Nanobody edits and predicted binding to HPr

The target is the phosphocarrier protein HPr: MSLEGKGESDQVKQFPYTVKDPLGLHARPAGLLVQTARGLDSTVAIIKGGTAVEATRIIALMTLGVRQGDQITVTVQGGDEERSIAVLERFFRENL

The starting nanobody, numbered sequentially along its chain: QVQLQESGGGLVQPGGSLRLSCAASGFIFSDYKMYWVRQAPEKGLEWVSTISAYGGKTYYKDSVKGRFTVSRDNAKNTLYLQMNSLKPEDAAQYYCARNTIDEERLILRLYRGQGTQVTVSS

A model of the two together, with the target as the first chain:
Amino acid sequence: MSLEGKGESDQVKQFPYTVKDPLGLHARPAGLLVQTARGLDSTVAIIKGGTAVEATRIIALMTLGVRQGDQITVTVQGGDEERSIAVLERFFRENL
Amino acid sequence: QVQLQESGGGLVQPGGSLRLSCAASGFIFSDYKMYWVRQAPEKGLEWVSTISAYGGKTYYKDSVKGRFTVSRDNAKNTLYLQMNSLKPEDAAQYYCARNTIDEERLILRLYRGQGTQVTVSS
Repeated sequence: MSLEGKGESDQVKQFPYTVKDPLGLHARPAGLLVQTARGLDSTVAIIKGGTAVEATRIIALMTLGVRQGDQITVTVQGGDEERSIAVLERFFRENL
Repeated sequence: QVQLQESGGGLVQPGGSLRLSCAASGFIFSDYKMYWVRQAPEKGLEWVSTISAYGGKTYYKDSVKGRFTVSRDNAKNTLYLQMNSLKPEDAAQYYCARNTIDEERLILRLYRGQGTQVTVSS
């Protein structure tokens, strides 16, 4: 039913990130990420391996098991996607 | 299964008002941030407004800020867009939408209804 799938949505706004925090995506940065994602006009998902989780879902986010050195992909959709990506790039750089 | 059904569109003169509604079913509506997006002829899909899951935060594309108000009634599983001071450039098919995760491609997708047409003519 949706028409935005293949044709017009090929430009997925996302960035890869390799986690540097020695404790990985532990409760403190996970909570801050949830707070940041809730304040955006976009939906945010975190992708690790074959699993994608909305960044506002604290339990699911923690269950991803993101550790130091893991590469994740941060993706957004909706709203001002460029602004949301910039906020998230800064968030990860400063906190993870 | 997720269903979104928009209504309330129509023909209005510049400066007029319309109120769009979107009936949602097949998911826990209060768990999701919701969107209004629109598509004018020969243009791509354009974001209009976002509302948080509990309705406490609203966001607008700059060109509609101050004229459009998004709201939701989680008890009725309904999303609204009040459109005031309509301009010819607001004419479009309007869709309510939520994100879904495409687990095969591992990307966010925008799931939207069939849309409702807003026409603004002088």

All structures and binding effects here come from computational predictions of the complex, not from measurements.

What happens with N to L at position 99 and I to M at position 101, both in the binder's CDR3? N99 hydrogen-bonds to target T43 and Q77, and I101 rests against target A52 and V53.

Result: A large predicted loss, so the starting design remains the parent, the best design so far. The mutant cannot be placed reliably on HPr, and the effects of the two edits cannot be separated.

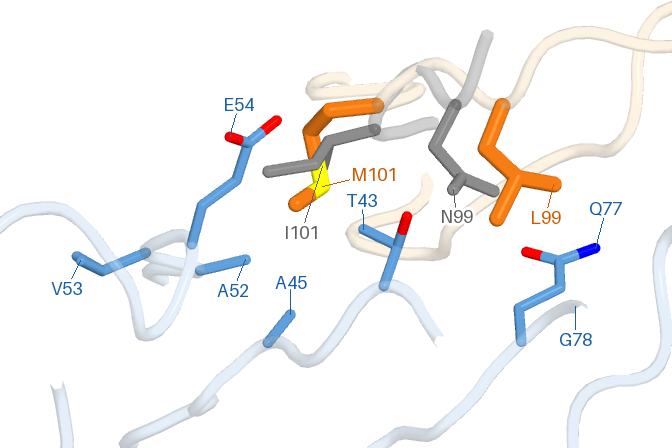
The edits at positions 99 and 101 near target T43, A52, V53 and Q77, with old side chains gray, new ones orange and target residues blue. The close-ups each come from a single predicted structure, whose polar contacts are dashed; the text goes by what most predictions agree on, which may be fewer bonds.

How does L to Y at position 108 fare? This CDR3 leucine lies across two target strands, at T43 to A45 and T75 to Q77, and its backbone hydrogen-bonds to Q77.

Result: The edit is computed to be strongly unfavorable. No dependable binding arrangement emerges, perhaps because a long, rigid ring cannot settle where the branched leucine fits.

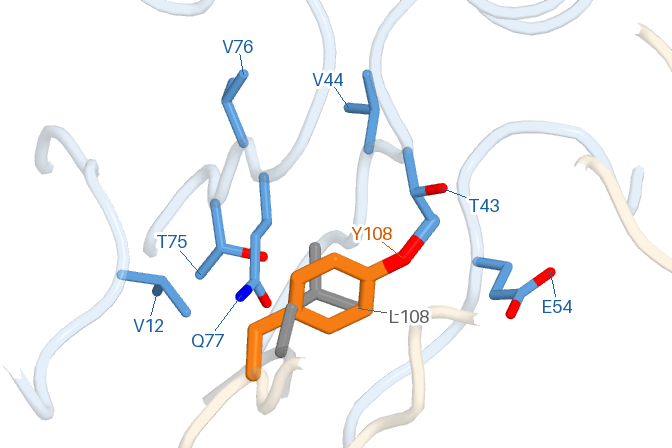
L to Y at position 108, with target T43, V44, T75 and Q77.

What about T to H at position 50 with L to W at position 108? In CDR2, T50 touches target D41 and hydrogen-bonds to its backbone, while L108 covers the two strands.

Result: The pair brings a large predicted loss, and the binder's placement is uncertain. Both new side chains are bulkier, so crowding at either site is plausible.

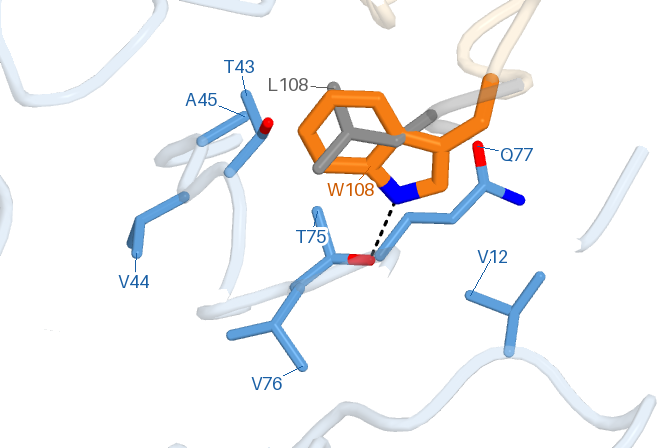
L to W at position 108, with target T43, A45, T75 and Q77.

What follows from K to F at position 33 and N to D at position 99? K33, in CDR1, hydrogen-bonds to the backbone of target A37, L40 and S42, and N99 bonds to target T43 and Q77.

Result: This mutant is computed to be highly unfavorable, with no convincing complex. Lysine probably suits the backbone oxygens exposed where the target helix ends, to which phenylalanine cannot donate hydrogen bonds. The new charge at position 99 may also contribute.

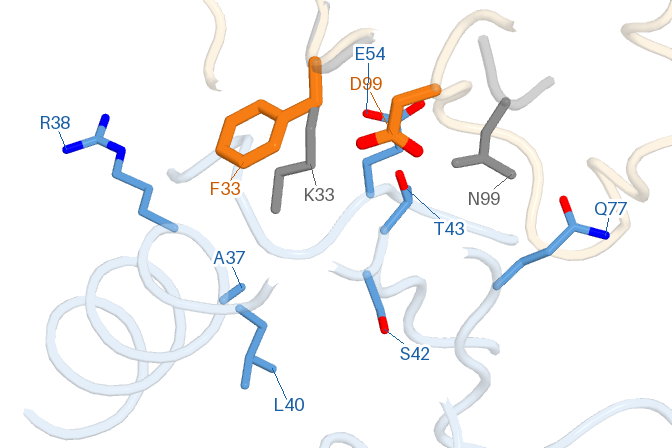
The edits at positions 33 and 99, overlaid on the parent's pose, with target A37, L40, S42, T43 and Q77.

What does I to F at position 101 do alone? The isoleucine meets A52 and V53 on a target strand.

Result: The predicted loss is large, and the new contacts cannot be assigned. Since phenylalanine is also hydrophobic, size or shape seems to matter here.

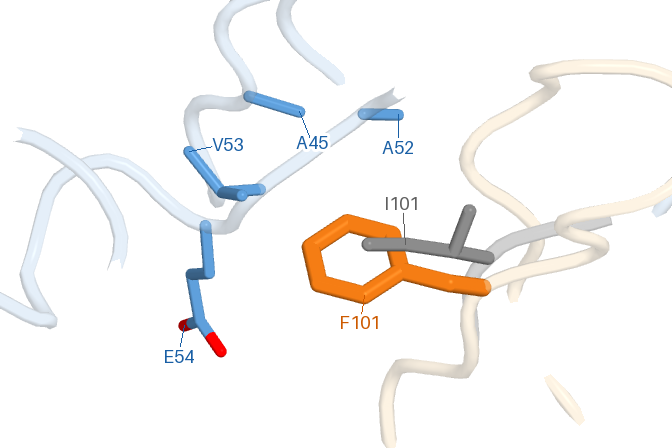
I to F at position 101, with target A45, A52, V53 and E54.

How do Y to E at position 32 and T to L at position 50 affect the design? Y32, in CDR1, only grazes target E54 and R57, while T50 bonds to the backbone of target D41.

Result: Together they are computed to be very unfavorable, leaving the complex poorly defined. Leucine lacks threonine's hydroxyl, and glutamate might repel target E54; either could be responsible.

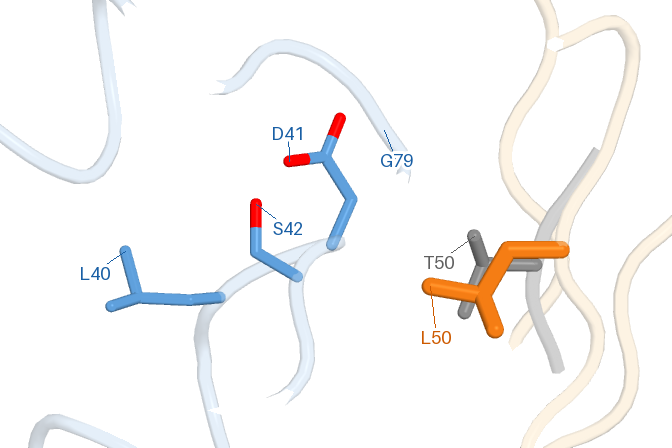
T to L at position 50, with target L40, D41 and S42.

What comes of Y to W at position 32 with N to S at position 99? Y32 sits at the fringe of target E54 and R57, and N99 hydrogen-bonds to target T43 and Q77.

Result: Predicted binding is essentially unchanged, and the parent is kept. W32 stays peripheral, S99 touches target T43 without either hydrogen bond, and binder K33 loses its bond to target A37. The bonds from N99 thus appear dispensable, at least alongside W32.

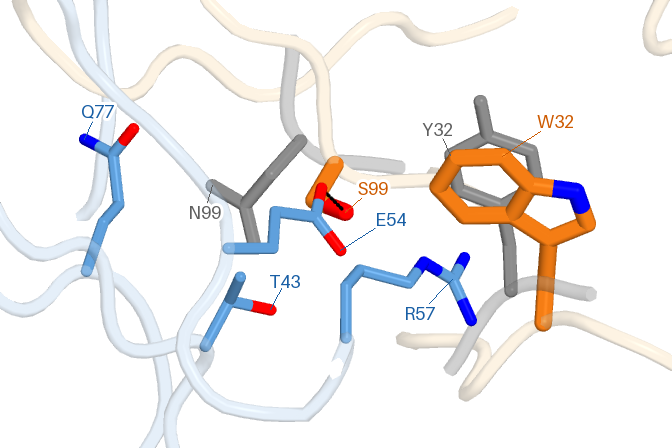
The edits at positions 32 and 99, with target T43, E54, R57 and Q77.

What is the effect of L to H at position 108, where leucine spans the target strands carrying T43 and Q77?

Result: A large predicted loss follows, without a trustworthy model of the complex. A polar ring is probably a poor substitute for an aliphatic side chain on this surface.

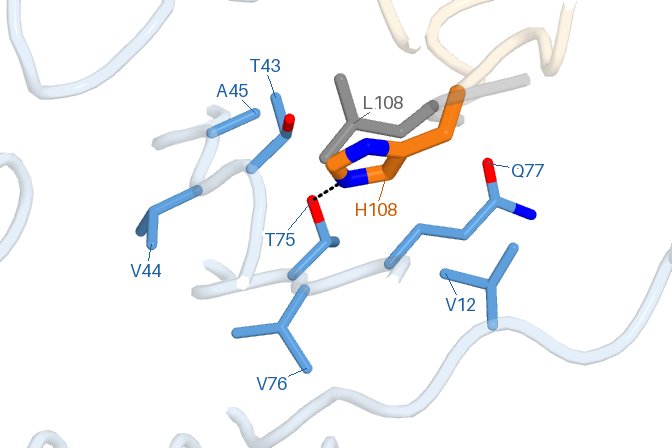
L to H at position 108, with target T43, A45, T75 and Q77.

How does I to T at position 107 fare? This CDR3 isoleucine leans on V12 in a target loop.

Result: The edit is computed to be favorable, and the mutant becomes the parent. T107 gives up the V12 contact and just brushes target T75. The contacts do not explain the gain, though a small polar residue may suit the edge of the interface.

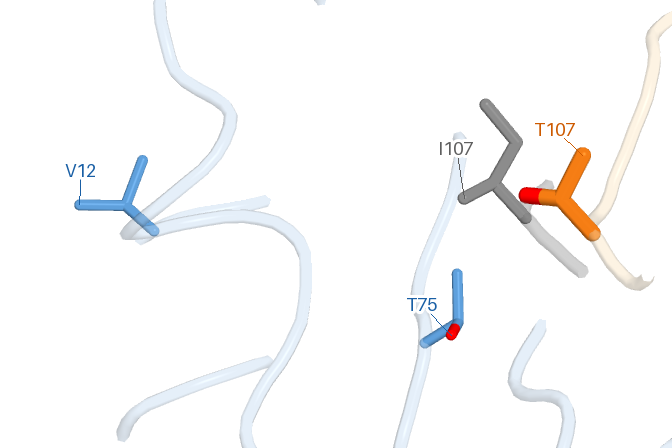
I to T at position 107, with target V12 and T75.

What happens with T to A at position 50 and I to T at position 101? T50 bonds to the backbone of target D41, and I101 now lies along target A52, V53 and E54.

Result: The mutant shows a large predicted loss and has no well-defined position on HPr. Removing a hydroxyl at one site or shrinking the hydrophobic surface at the other could account for it.

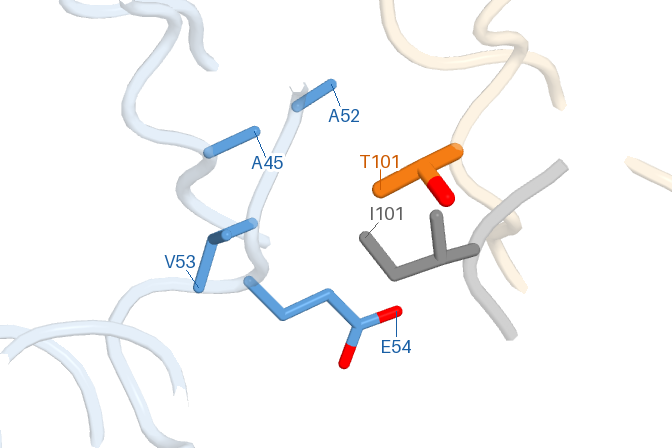
I to T at position 101, with target A52, V53 and E54.

What about T to N at position 50 with N to H at position 99? T50 both touches and hydrogen-bonds to target D41, and N99 bonds to target T43 and Q77.

Result: The combination is computed to be unfavorable. N50 keeps the backbone bond but loses the close fit against D41, while H99 keeps both bonds and also presses against Q77. Elsewhere, binder L45 and L108 lose contact with target L3 and V44, respectively, and binder R109 loses its backbone bond to Q77. The larger side chains may shift the interface even while their own hydrogen bonds hold.

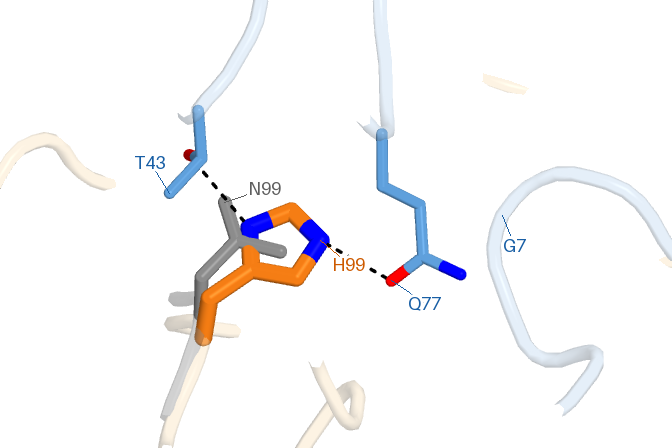
N to H at position 99, with target T43 and Q77.

What follows from T to G at position 107 and L to P at position 110? In CDR3, T107 lightly contacts target T75, and L110 rests on target L3.

Result: There is a large predicted loss, and the binding geometry is unresolved. Glycine loosens a backbone and proline constrains it, so either might disturb the segment that presents L108.

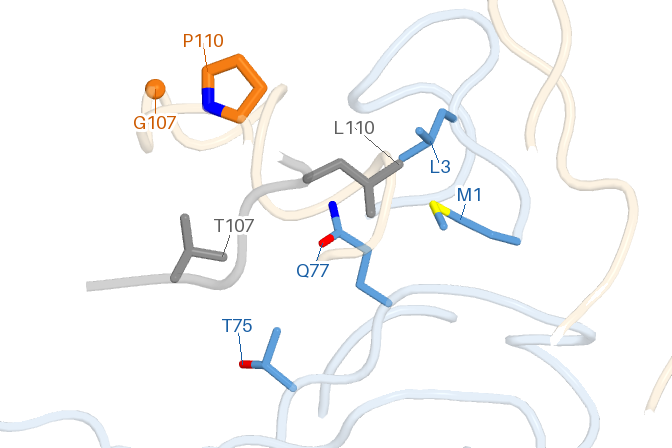
The edits at positions 107 and 110, overlaid on the parent's pose, with target L3, T75 and Q77.

How do K to L at position 57 and N to L at position 99 fare? K57, in CDR2, skims target G39, while N99 bonds to target T43 and Q77.

Result: They are computed to be strongly unfavorable, with no reliable placement. Both mutants containing L99 do badly, suggesting that leucine is ill suited to these polar neighbors, but neither isolates the edit.

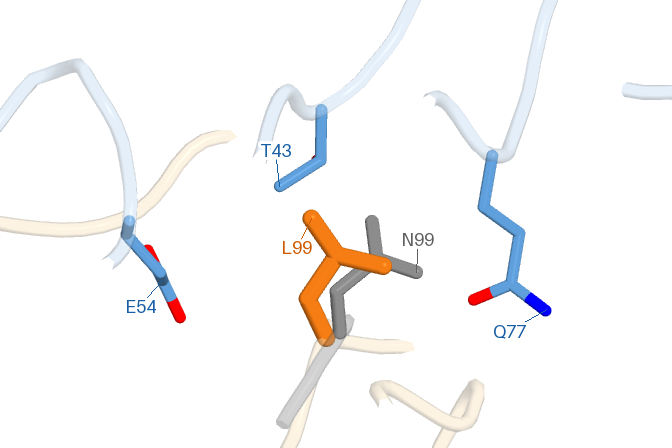
N to L at position 99, overlaid on the parent's pose, with target T43 and Q77.

What does I to R at position 101 do? The isoleucine contacts target A52, V53 and E54.

Result: It causes a large predicted loss, and no credible complex forms in the model. Arginine could in principle pair with E54, but this patch appears to prefer a compact hydrophobic side chain.

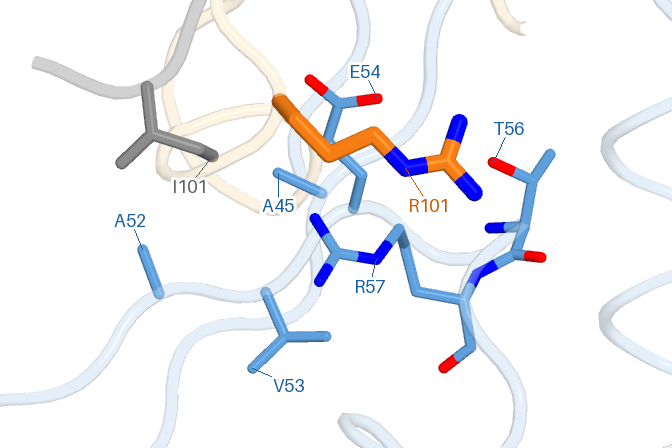
I to R at position 101, overlaid on the parent's pose, with target A52, V53 and E54.

What comes of T to N at position 50 with L to Q at position 108? T50 engages target D41, and L108 covers target T43 to A45 and T75 to Q77.

Result: The pair is computed to be highly unfavorable, and its contacts are uncertain. Losing leucine's hydrophobic surface is a plausible cause, although N50 may share the blame.

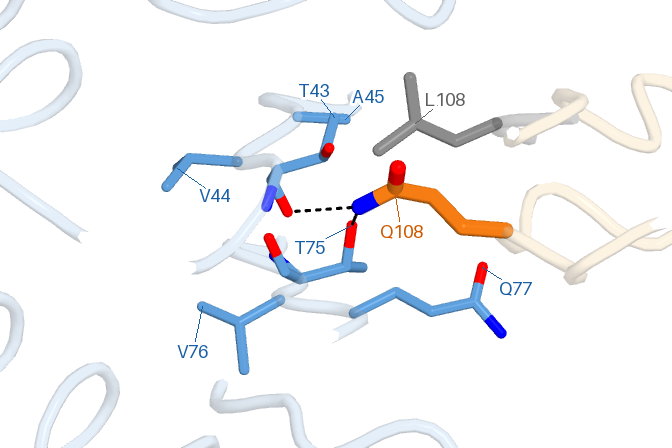
L to Q at position 108, with target T43, A45, T75 and Q77.

What happens with Y to D at position 54, in CDR2, and T to V at position 100, in CDR3? Neither original residue touches the target consistently.

Result: A predicted gain, and both edits pass into the parent. Neither new residue makes a lasting target contact, and binder L45 and L110 lose touch with target L3, so the contacts leave the gain unexplained. An effect on loop shape is possible.

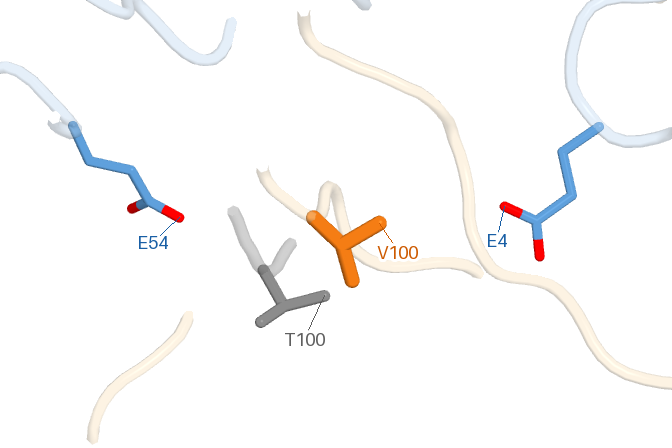
T to V at position 100, with target E4 and E54.

How do L to W at position 110 and Y to T at position 111 affect the design? In this parent, L110 lies against target Q77 and bonds to it through its own backbone, while its CDR3 neighbor Y111 has no persistent target contact.

Result: The mutant is computed to be favorable and becomes the parent. W110 spreads over target S9, Q77 and G78 without the backbone bond, and T111 stays off the target. The broad ring plausibly supplies the gain, though the edits are not tested separately.

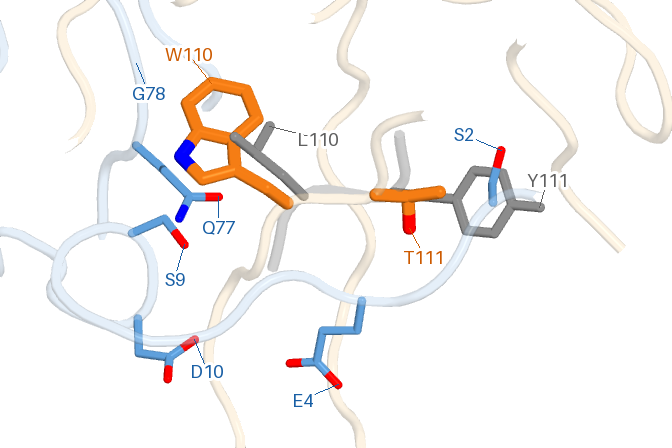
The edits at positions 110 and 111, with target S9, Q77 and G78.

What about Y to R at position 32 with Y to S at position 59? Y32 has only glancing contact with target E54 and R57. Y59, in CDR2, bonds to the backbone of target G39 and lies over L40 and D41.

Result: The computed effect is about neutral, so the parent stays. R32 forms a salt bridge with target E54, S59 touches and hydrogen-bonds to target D41, and binder K57 picks up a bond to the G39 backbone. These polar contacts may simply offset those that tyrosine provides.

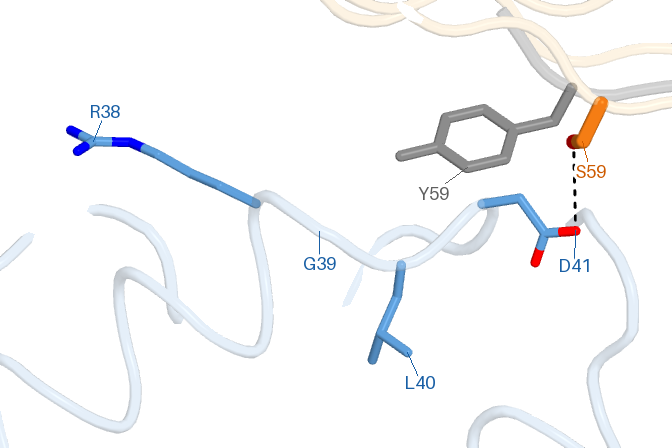
Y to S at position 59, with target G39, L40 and D41.

What follows from K to F at position 33 and Y to F at position 59? K33 bonds to the backbone of target A37, L40 and S42, while Y59 bonds to that of target G39 and contacts L40 and D41.

Result: The predicted loss is large. F33 only rests against target R38, and F59 keeps its L40 and D41 contacts without the hydrogen bond. Binder I101 and L106 also lose target E54 and T51, respectively. The missing bonds to the target backbone are the likely cause, though neither edit is isolated.

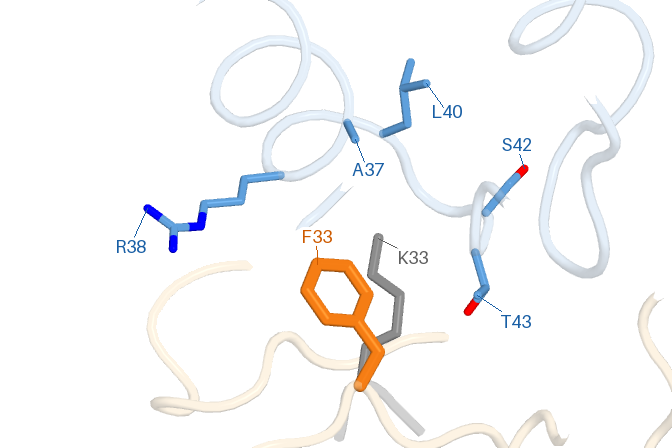
K to F at position 33, with target A37, R38, L40 and S42.

The best design overall carries Y to D at position 54, T to V at position 100, I to T at position 107, L to W at position 110 and Y to T at position 111. It shows a large predicted gain over the start, with a confidently modelled interface.

Its sequence: QVQLQESGGGLVQPGGSLRLSCAASGFIFSDYKMYWVRQAPEKGLEWVSTISADGGKTYYKDSVKGRFTVSRDNAKNTLYLQMNSLKPEDAAQYYCARNVIDEERLTLRWTRGQGTQVTVSS

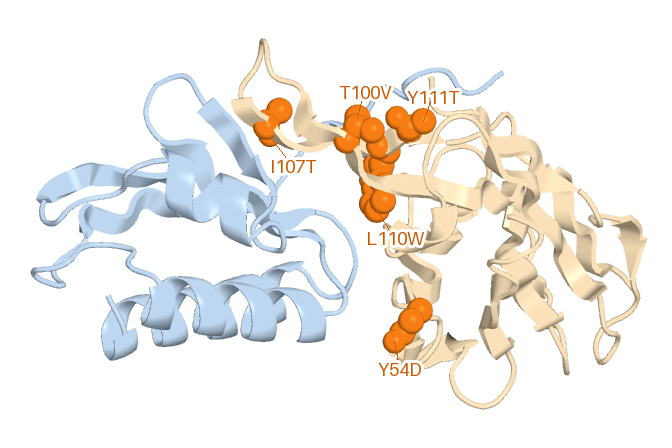
The whole final complex, with the target pale blue, the binder pale orange and side chains that differ from the start as orange spheres.

The predictions favor a binder that offers hydrogen bonds to the target backbone from A37 to T43. Binder K33, Y35, T50 and Y59 provide them through an amine and hydroxyl groups, while framework W47 lies against target D41 and G79. Beside target T43 and Q77, position 99 appears to suit a small, neutral polar residue such as asparagine or serine.

On the target strands, the models favor branched aliphatic side chains: I101 against A52 to E54, L106 against I47, G50 and T51, and L108 across T43, A45 and T75 to Q77. Nearby, they favor threonine at binder position 107 and, paired with T111, tryptophan at 110, with the backbone of R109 bonding to target Q77.

The predictions argue most directly against phenylalanine or arginine at binder position 101 and tyrosine or histidine at 108. Paired edits also caution against phenylalanine at 33, replacing T50, leucine, aspartate or histidine at 99, and glycine at 107 with proline at 110.